# Designing a minibinder for a 4Fe-4S dicluster protein

The target is a 4Fe-4S dicluster domain-containing protein from an Anaerolineae bacterium.

Target sequence: MPLKFKNKLCTGCHLCELICSVSHFDEFAPTRARVRVSNHPLEGKSEVMACFSCPDAPCIAACPQNSISRAGPRQPLFIDPEKCDGCGGDPACVPACPYGAMYFDTVTQYALACDLCGGDPQCVKYCHPGAISFDNGKPPSAEAASPATDSPAKESER

Starting binder: QDEAIDEIFSRAIRKVESEEDRNFLEELREIEKKRYKAMDERDYIGINEAYEELMNLLKAYPRGEIAEFAYKLYKGSFKELIQQ

Here is the predicted structure of the unmutated complex.
Amino acid sequence: MPLKFKNKLCTGCHLCELICSVSHFDEFAPTRARVRVSNHPLEGKSEVMACFSCPDAPCIAACPQNSISRAGPRQPLFIDPEKCDGCGGDPACVPACPYGAMYFDTVTQYALACDLCGGDPQCVKYCHPGAISFDNGKPPSAEAASPATDSPAKESER
Amino acid sequence: QDEAIDEIFSRAIRKVESEEDRNFLEELREIEKKRYKAMDERDYIGINEAYEELMNLLKAYPRGEIAEFAYKLYKGSFKELIQQ
Repeated sequence: MPLKFKNKLCTGCHLCELICSVSHFDEFAPTRARVRVSNHPLEGKSEVMACFSCPDAPCIAACPQNSISRAGPRQPLFIDPEKCDGCGGDPACVPACPYGAMYFDTVTQYALACDLCGGDPQCVKYCHPGAISFDNGKPPSAEAASPATDSPAKESER
Repeated sequence: QDEAIDEIFSRAIRKVESEEDRNFLEELREIEKKRYKAMDERDYIGINEAYEELMNLLKAYPRGEIAEFAYKLYKGSFKELIQQ
């Protein structure tokens, strides 16, 4: 299951960007994050976005080196660093994403997209207002009679 | 969640070799803890005050690699907030 975003809850704090950079690079490098926050205070809103493995995945078709793949629908993208050549600094995959969720990292010269931290997304853990959420990949059960009562996310969602 | 913020900053601070950059990150950690508390309380005035403290911190520190990186990130966000 991909990440879900409830932008009405986003406070624009940027903590998710910090966490993402520390989790992937062990560095304070929030501009290299795979999640991004945009604040629009004149409109009274904040927005958070990361790759959610959209159905069409136009970034995959756009990559001339075929370096972008995924294991199936709604599975995180994999960007192969041995194949990605950075497109000479003008990556085709970045403008191909209609959500602006594909990024180019000028340090490594690779494209970056959310990889769910291998199934344990750290940005979700640190998003106190719950603007970013993740269902651990289990499909919703049509017969779900007894949801876990100890889940803080379920209490905050109610 | 102060413990979670402390863990994140401890990981980042451990990798920094410059004492100046470590001191910057330690001061930033305290500001982020204030922002986190204000978010928990839904105190938007407190959140804006923490952003002002961040801008003052960026002015107070000479340009180091970490401080310059933070300046580029947070300046964009504060520009949106302070244009009101």

All structures and binding effects described here are computed predictions, not measurements.

## The binder's helices

Does binding drop after the binder changes Gln1→Ser at the N-terminus, Leu25→Trp in helix 2 and Leu81→Ile in helix 4? The starting design has no reliable placement on the target, so its contacts are unknown.

Prediction: Yes, it drops. The variant cannot be placed reliably either, leaving the loss unexplained.

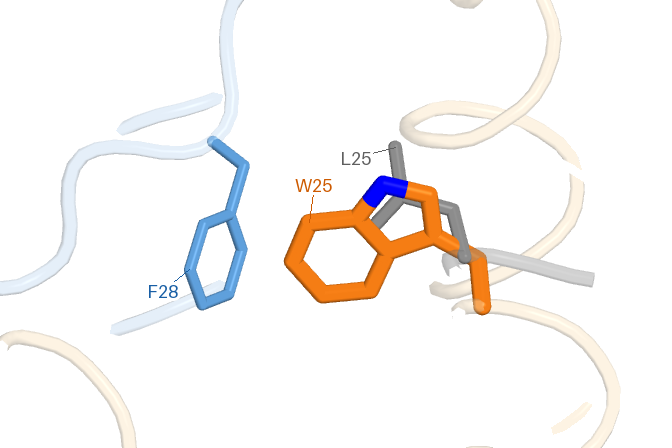
Leu25→Trp near target Phe28, with the old side chain gray, the new one orange and target residues blue. Only one of the repeated predictions is pictured each time, with dashes for its possible hydrogen bonds; the text counts only contacts that most of the models share.

What do Ile45→Glu in helix 3 and Ile66→Ala in helix 4 do to binding?

Prediction: They weaken it. Losing two branched hydrophobic side chains might loosen the fold, but there are no trustworthy contacts to consult.

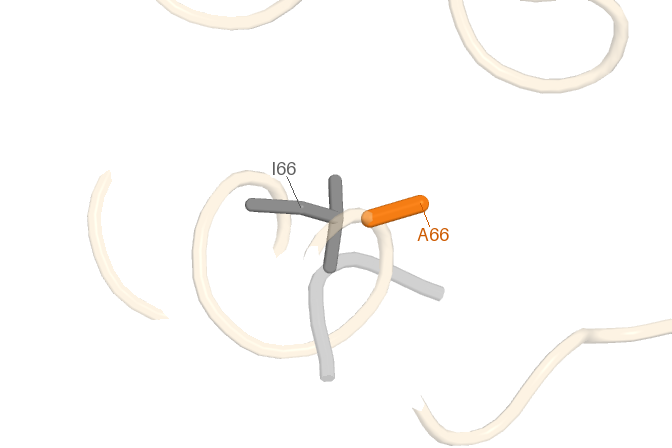
Ile66→Ala, with the old binder laid onto the new pose and no target residue near enough to draw.

Is a variant with Glu7→Met in helix 1 and Arg35→Ile in helix 2 a downgrade from the running best?

Prediction: Yes, a downgrade. Trading two charges for hydrophobic groups leaves the placement uncertain and the cause unclear.

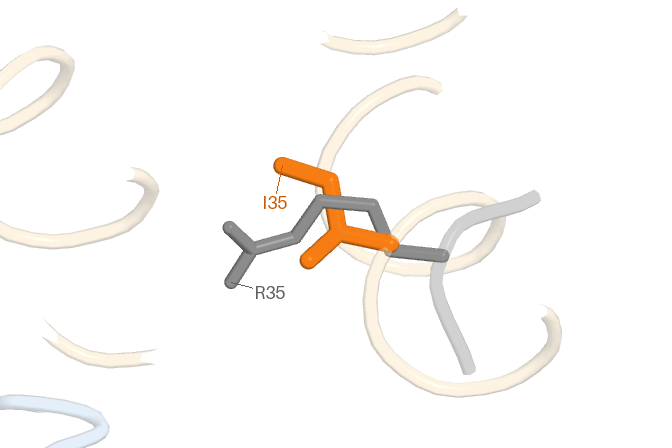
Arg35→Ile, with the old binder overlaid on the new pose and no target residue in range.

Would Lys75→Val and Glu80→Lys, both in helix 4, hurt binding?

Prediction: No, they likely have little effect. The binder still finds no definite seat, and the starting design remains the running best.

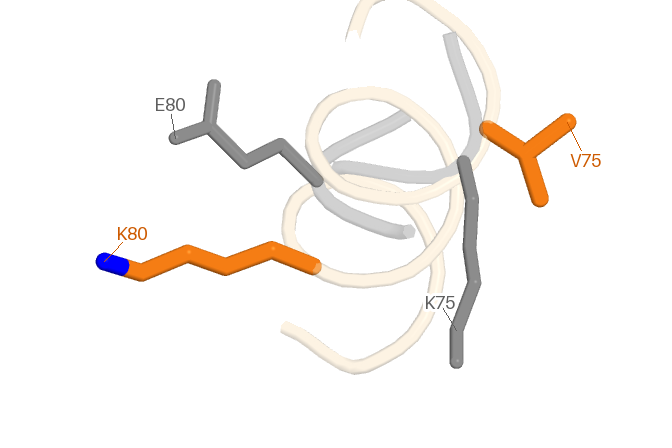
Glu80→Lys and Lys75→Val, with the old binder overlaid on the new pose and no target residue nearby.

Does binding fall after Glu7→Gln, Tyr51→Leu and Ala70→Phe, in helices 1, 3 and 4 respectively?

Prediction: Yes, it falls. With the complex still uncertain, no contact accounts for the result, and the changes are dropped.

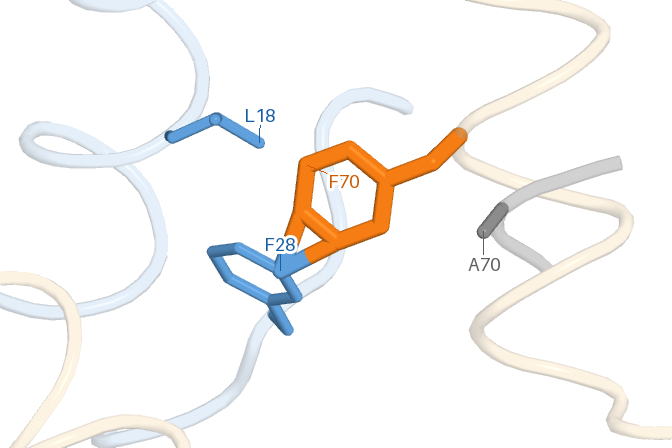
Ala70→Phe beside target Leu18 and Phe28.

What happens to binding with Ala4→Met in helix 1, Lys15→Asn in the following loop and Phe69→Tyr in helix 4?

Prediction: It strengthens greatly, and this variant becomes the running best. The binder now has a well-defined position. Its Met4 rests on target Tyr126, its Asn15 grazes target Asp26, and its Tyr69 lies against target His14, Leu18, Phe28 and Pro30. Methionine offers more hydrophobic reach than alanine, while tyrosine adds a polar tip to an aromatic ring. Either could help, but the three changes share the credit.

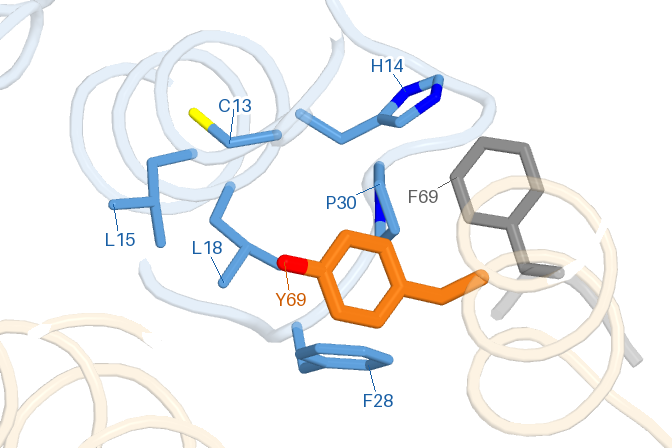
Phe69→Tyr among target Cys13, His14, Leu15, Leu18, Phe28 and Pro30, with the old binder overlaid on the new pose.

## Around target His14, Leu18 and Pro129

Should Asp40→Tyr in helix 2, Glu52→Arg in helix 3 and Ser77→Glu in helix 4 count as a downgrade? None of the old residues holds a lasting target contact.

Prediction: No, an upgrade, and all three carry forward. Binder Tyr40 meets target Pro129, binder Glu77 hydrogen-bonds to target His14 and Asn39, and binder Arg52 finds no steady partner. The pose shifts, bringing binder Met39 against target Gly12 and binder Tyr69 against target Ala29 and Arg32, while binder Glu65 leaves that loop. A ring against proline and a carboxylate long enough to reach polar partners are both plausible contributors.

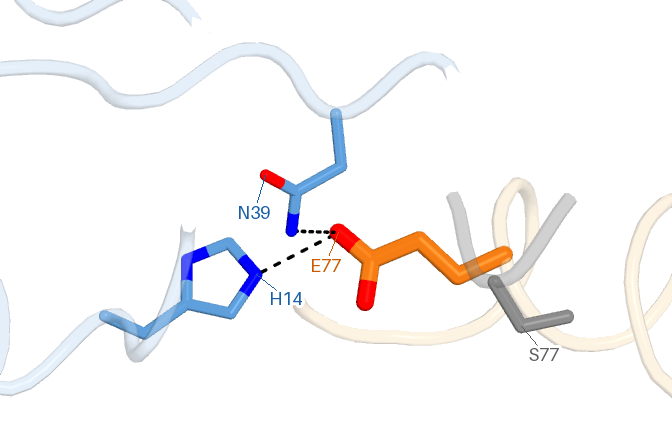
Ser77→Glu beside target His14 and Asn39, with the old binder overlaid on the new pose.

Would Gly64→Ser and Glu65→Lys, where a loop enters helix 4, harm binding? Neither old residue now touches the target consistently.

Prediction: No, binding should stay about level, and the running best stands. The new side chains also lack steady partners, which may be why the charge reversal is tolerated. Elsewhere, binder Phe9 loses touch with target Leu18.

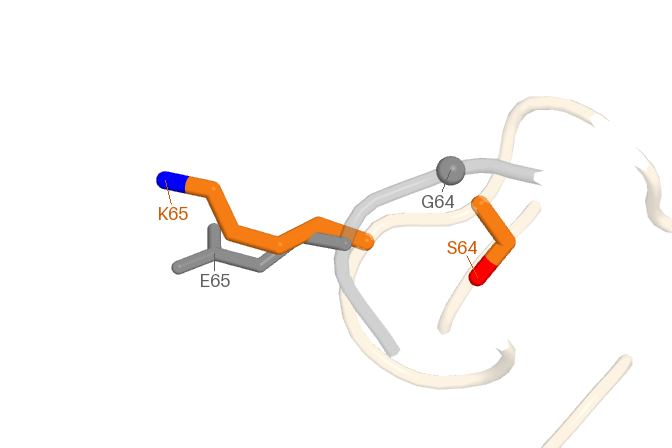
Glu65→Lys and Gly64→Ser, with no target residue close enough to draw.

Does binding decline after Phe9→Tyr in helix 1, Asn15→Tyr in the loop and Glu32→Arg in helix 2? Binder Phe9 sits against target Leu18 and Phe28, binder Asn15 brushes target Asp26, and binder Glu32 skims target Cys13 and Leu18.

Prediction: Yes, it declines sharply. Binder Tyr9 keeps only target Leu18, binder Tyr15 leans on target Asp26, and binder Arg32 hydrogen-bonds to the backbone of target Cys13. The pose shifts: binder Arg35 loses its own bond to that backbone, and binder Met39 and Tyr40 leave target Gly12 and Pro129. The new contacts seem not to repay those displaced.

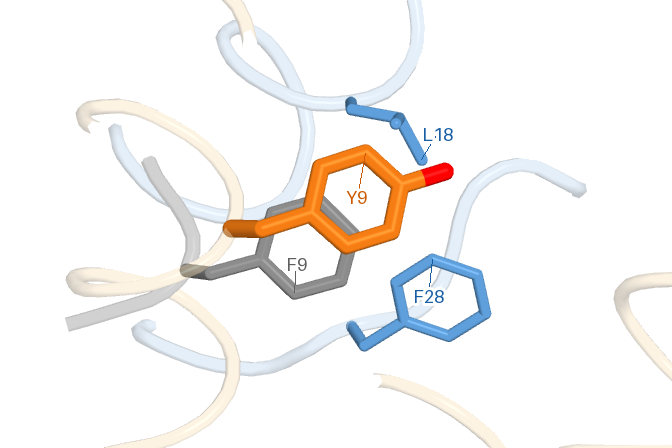
Phe9→Tyr beside target Leu18 and Phe28.

What do Tyr40→Leu in helix 2 and Tyr74→Trp in helix 4 do to binding? These tyrosines contact target Pro129 and His14, respectively.

Prediction: They weaken it. Binder Trp74 still meets target His14, but binder Leu40 has no lasting partner. Losing the ring against proline is a likely cause, though the bulkier tryptophan may contribute.

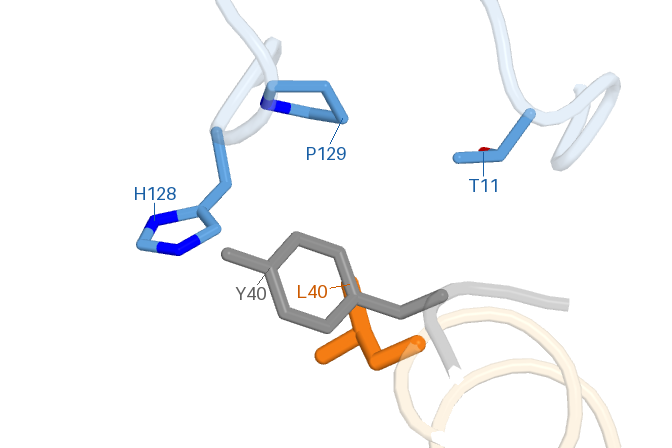
Tyr40→Leu near target Thr11, His128 and Pro129.

## The target's Phe28 loop

Is the variant with Gln1→Lys, Leu28→Arg in helix 2 and Tyr69→Leu a step down? Binder Gln1 grazes target His128, binder Leu28 rests on target Phe28, and binder Tyr69 spans the target loop from Phe28 to Arg32.

Prediction: Yes, a large step down, and the binder's placement becomes uncertain. Putting a charge against target Phe28 could be costly, as could removing the ring that covers its loop.

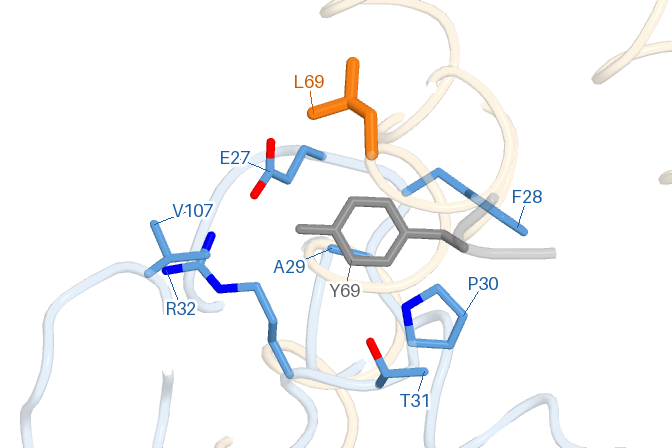
Tyr69→Leu near target Glu27 through Arg32 and Val107, with the variant overlaid on the earlier pose.

Would Lys33→Tyr in helix 2 and Ile66→Ala hurt the binder's hold? Its Lys33 has no regular target partner, and its Ile66 only brushes target Phe28.

Prediction: No, they should help, and both join the running best. Binder Tyr33 has no steady partner either, and binder Ala66 still brushes target Phe28, which binder Phe9 no longer contacts. These contacts do not explain the gain. Ile66→Ala earlier belonged to a losing variant, so its companions or the background seem to matter.

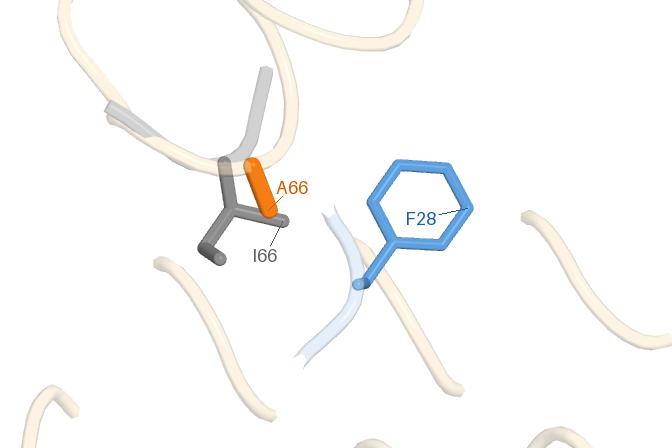
Ile66→Ala beside target Phe28.

## From target Tyr126 across to Pro30

Does binding go down after Gln1→Pro, Met4→Ala and Ala66→Val? Binder Met4 lies on target Tyr126, while binder Gln1 and Ala66 lightly touch target His128 and Phe28, respectively.

Prediction: Yes, it goes down. Binder Pro1 and Ala4 keep those partners, and binder Val66 meets target Phe28 more fully. However, binder Glu7 and Ile8 exchange target Tyr126 for Ile19 and Val22, binder Arg11 bonds to the backbone of target Val22, and binder Phe9 leaves target Leu18. A looser hold on target Tyr126, including a lost hydrogen bond, may outweigh the gains.

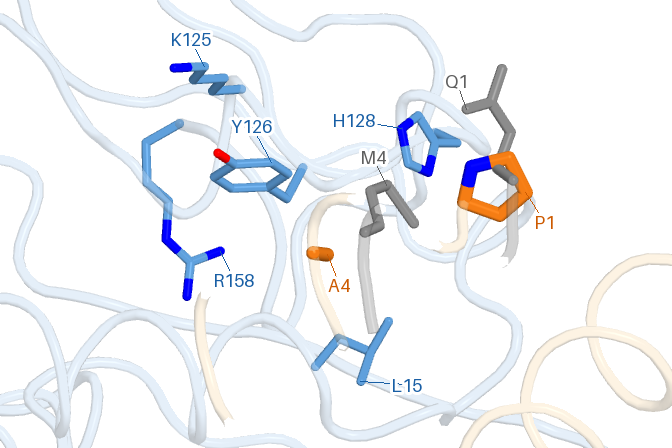
Met4→Ala and Gln1→Pro near target Leu15, Lys125, Tyr126, His128 and Arg158.

How do Phe9→Val, Tyr40→Phe and Leu73→Ile affect binding? Binder Phe9 touches target Leu18, binder Tyr40 covers target His128 and Pro129, and binder Leu73, in helix 4, meets target His14 and Pro30.

Prediction: They weaken it greatly, leaving no dependable placement. Valine and isoleucine branch close to the backbone, which suits helices less well and may spoil the fit. The lost tyrosine hydroxyl cannot be judged separately.

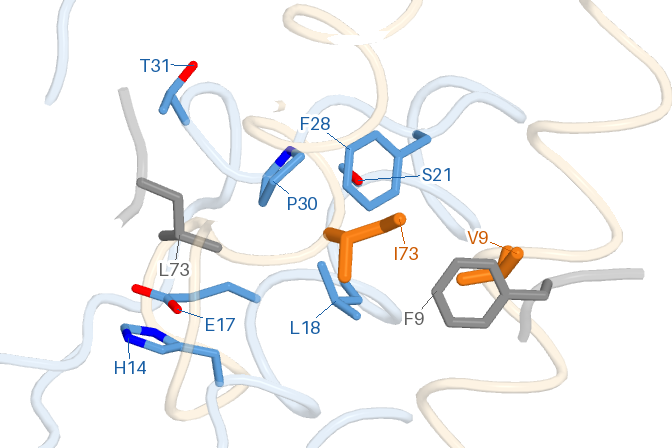
Leu73→Ile and Phe9→Val near target His14, Leu18, Phe28 and Pro30, with the variant overlaid on the earlier pose.

Do Ala12→Ile in helix 1, Tyr36→Glu in helix 2 and Tyr69→Gly amount to a downgrade? Binder Ala12 touches target Phe28, and binder Tyr69 covers target Phe28, Ala29, Pro30 and Arg32. Binder Tyr36 lies against target Cys13 and Leu15 and hydrogen-bonds to target His128.

Prediction: Yes, a severe one. Binder Ile12 adds target Val22, but binder Glu36 retains only target Cys13, and binder Gly69 scarcely reaches target Phe28 and Pro30. Removing two rings probably hollows out the interface, and glycine may also destabilize helix 4.

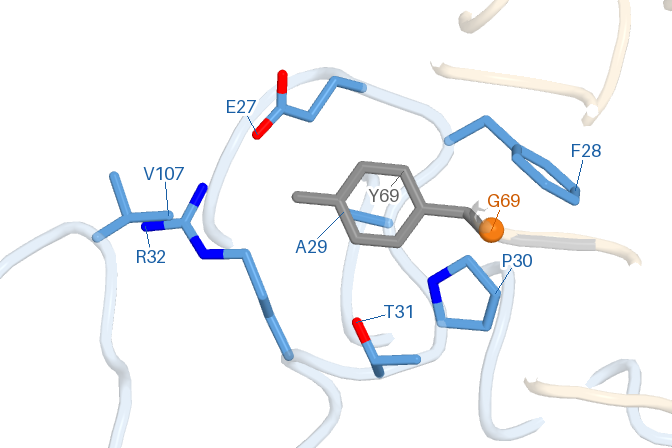
Tyr69→Gly beside target Glu27 through Arg32 and Val107.

Would Ile8→Leu in helix 1, Tyr69→Ala and Tyr74→Val hurt binding? Binder Ile8 nestles among target Leu15, Leu18, Ile19 and Tyr126, while the tyrosines meet the target's Phe28 loop and His14, respectively.

Prediction: Yes, badly, and the new contacts cannot be assigned. Leucine, glycine and alanine at binder position 69 all accompany large losses. That suggests the ring matters, although no variant changes it alone.

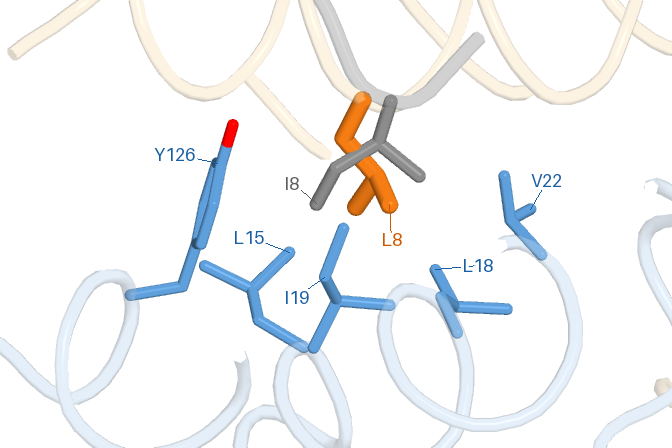
Ile8→Leu among target Leu15, Leu18, Ile19, Val22 and Tyr126.

Does binding decrease after Glu7→Tyr, Leu73→Phe and Glu80→Gln? Binder Glu7 hydrogen-bonds to target Tyr126, binder Leu73 contacts target His14 and Pro30, and binder Glu80 rests on target Pro41.

Prediction: Yes, it decreases. Binder Tyr7 leans on target Tyr126 but bonds to target Ser23 instead. Binder Phe73 adds target Glu17 and Leu18, binder Gln80 adds a bond to the backbone of target Asn39, and binder Arg11 forms a salt bridge with target Asp26. Yet binder Phe9 and Leu81 lose target Leu18 and Pro41, respectively. The larger rings may displace better-fitting neighbors, so added contacts need not bring a gain.

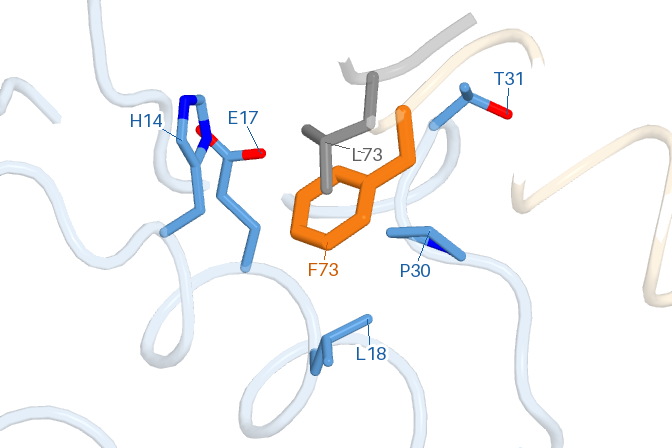
Leu73→Phe among target His14, Glu17, Leu18, Pro30 and Thr31.

## The whole interface

The overall best design carries Ala4→Met, Lys15→Asn, Lys33→Tyr, Asp40→Tyr, Glu52→Arg, Ile66→Ala, Phe69→Tyr and Ser77→Glu. It is predicted to bind far better than the start, through a confidently modelled interface.

Final binder: QDEMIDEIFSRAIRNVESEEDRNFLEELREIEYKRYKAMYERDYIGINEAYRELMNLLKAYPRGEAAEYAYKLYKGEFKELIQQ

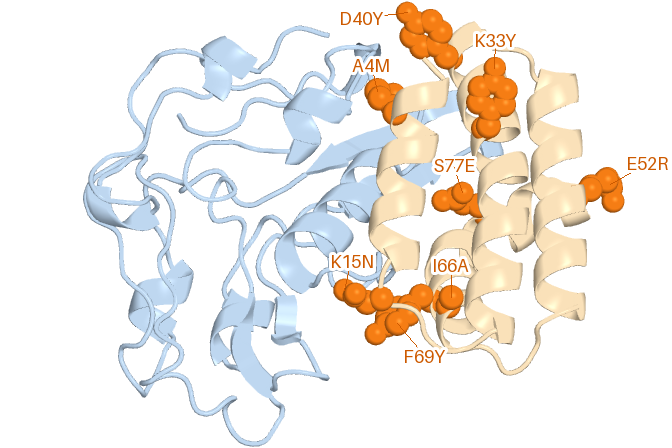
The final complex, with the target pale blue, the binder pale orange and side chains that differ from the start as orange spheres.

The predictions favor a hydrophobic center: binder Met4, Ile5, Ile8 and Phe9 against the target patch of Leu15, Leu18, Ile19 and Tyr126, and binder Ala12, Leu25, Leu28 and Ala70 around target Phe28. They favor binder tyrosines at 69 over the target's Phe28 loop, at 36 by target Cys13 and His128, and at 40 on target Pro129, with binder Leu73 and Tyr74 against target His14.

Around this center they favor hydrogen bonds, from binder Glu77 to target His14 and Asn39, binder Glu7 to target Tyr126, binder Asn15 to target Asp26, and binder Arg35 to the backbone of target Cys13. Because the changes come in groups, each preference is an inference. With that caution, the predictions argue against shrinking the interface's aromatic side chains, placing a charge against target Phe28, or adding bulk that dislodges existing contacts.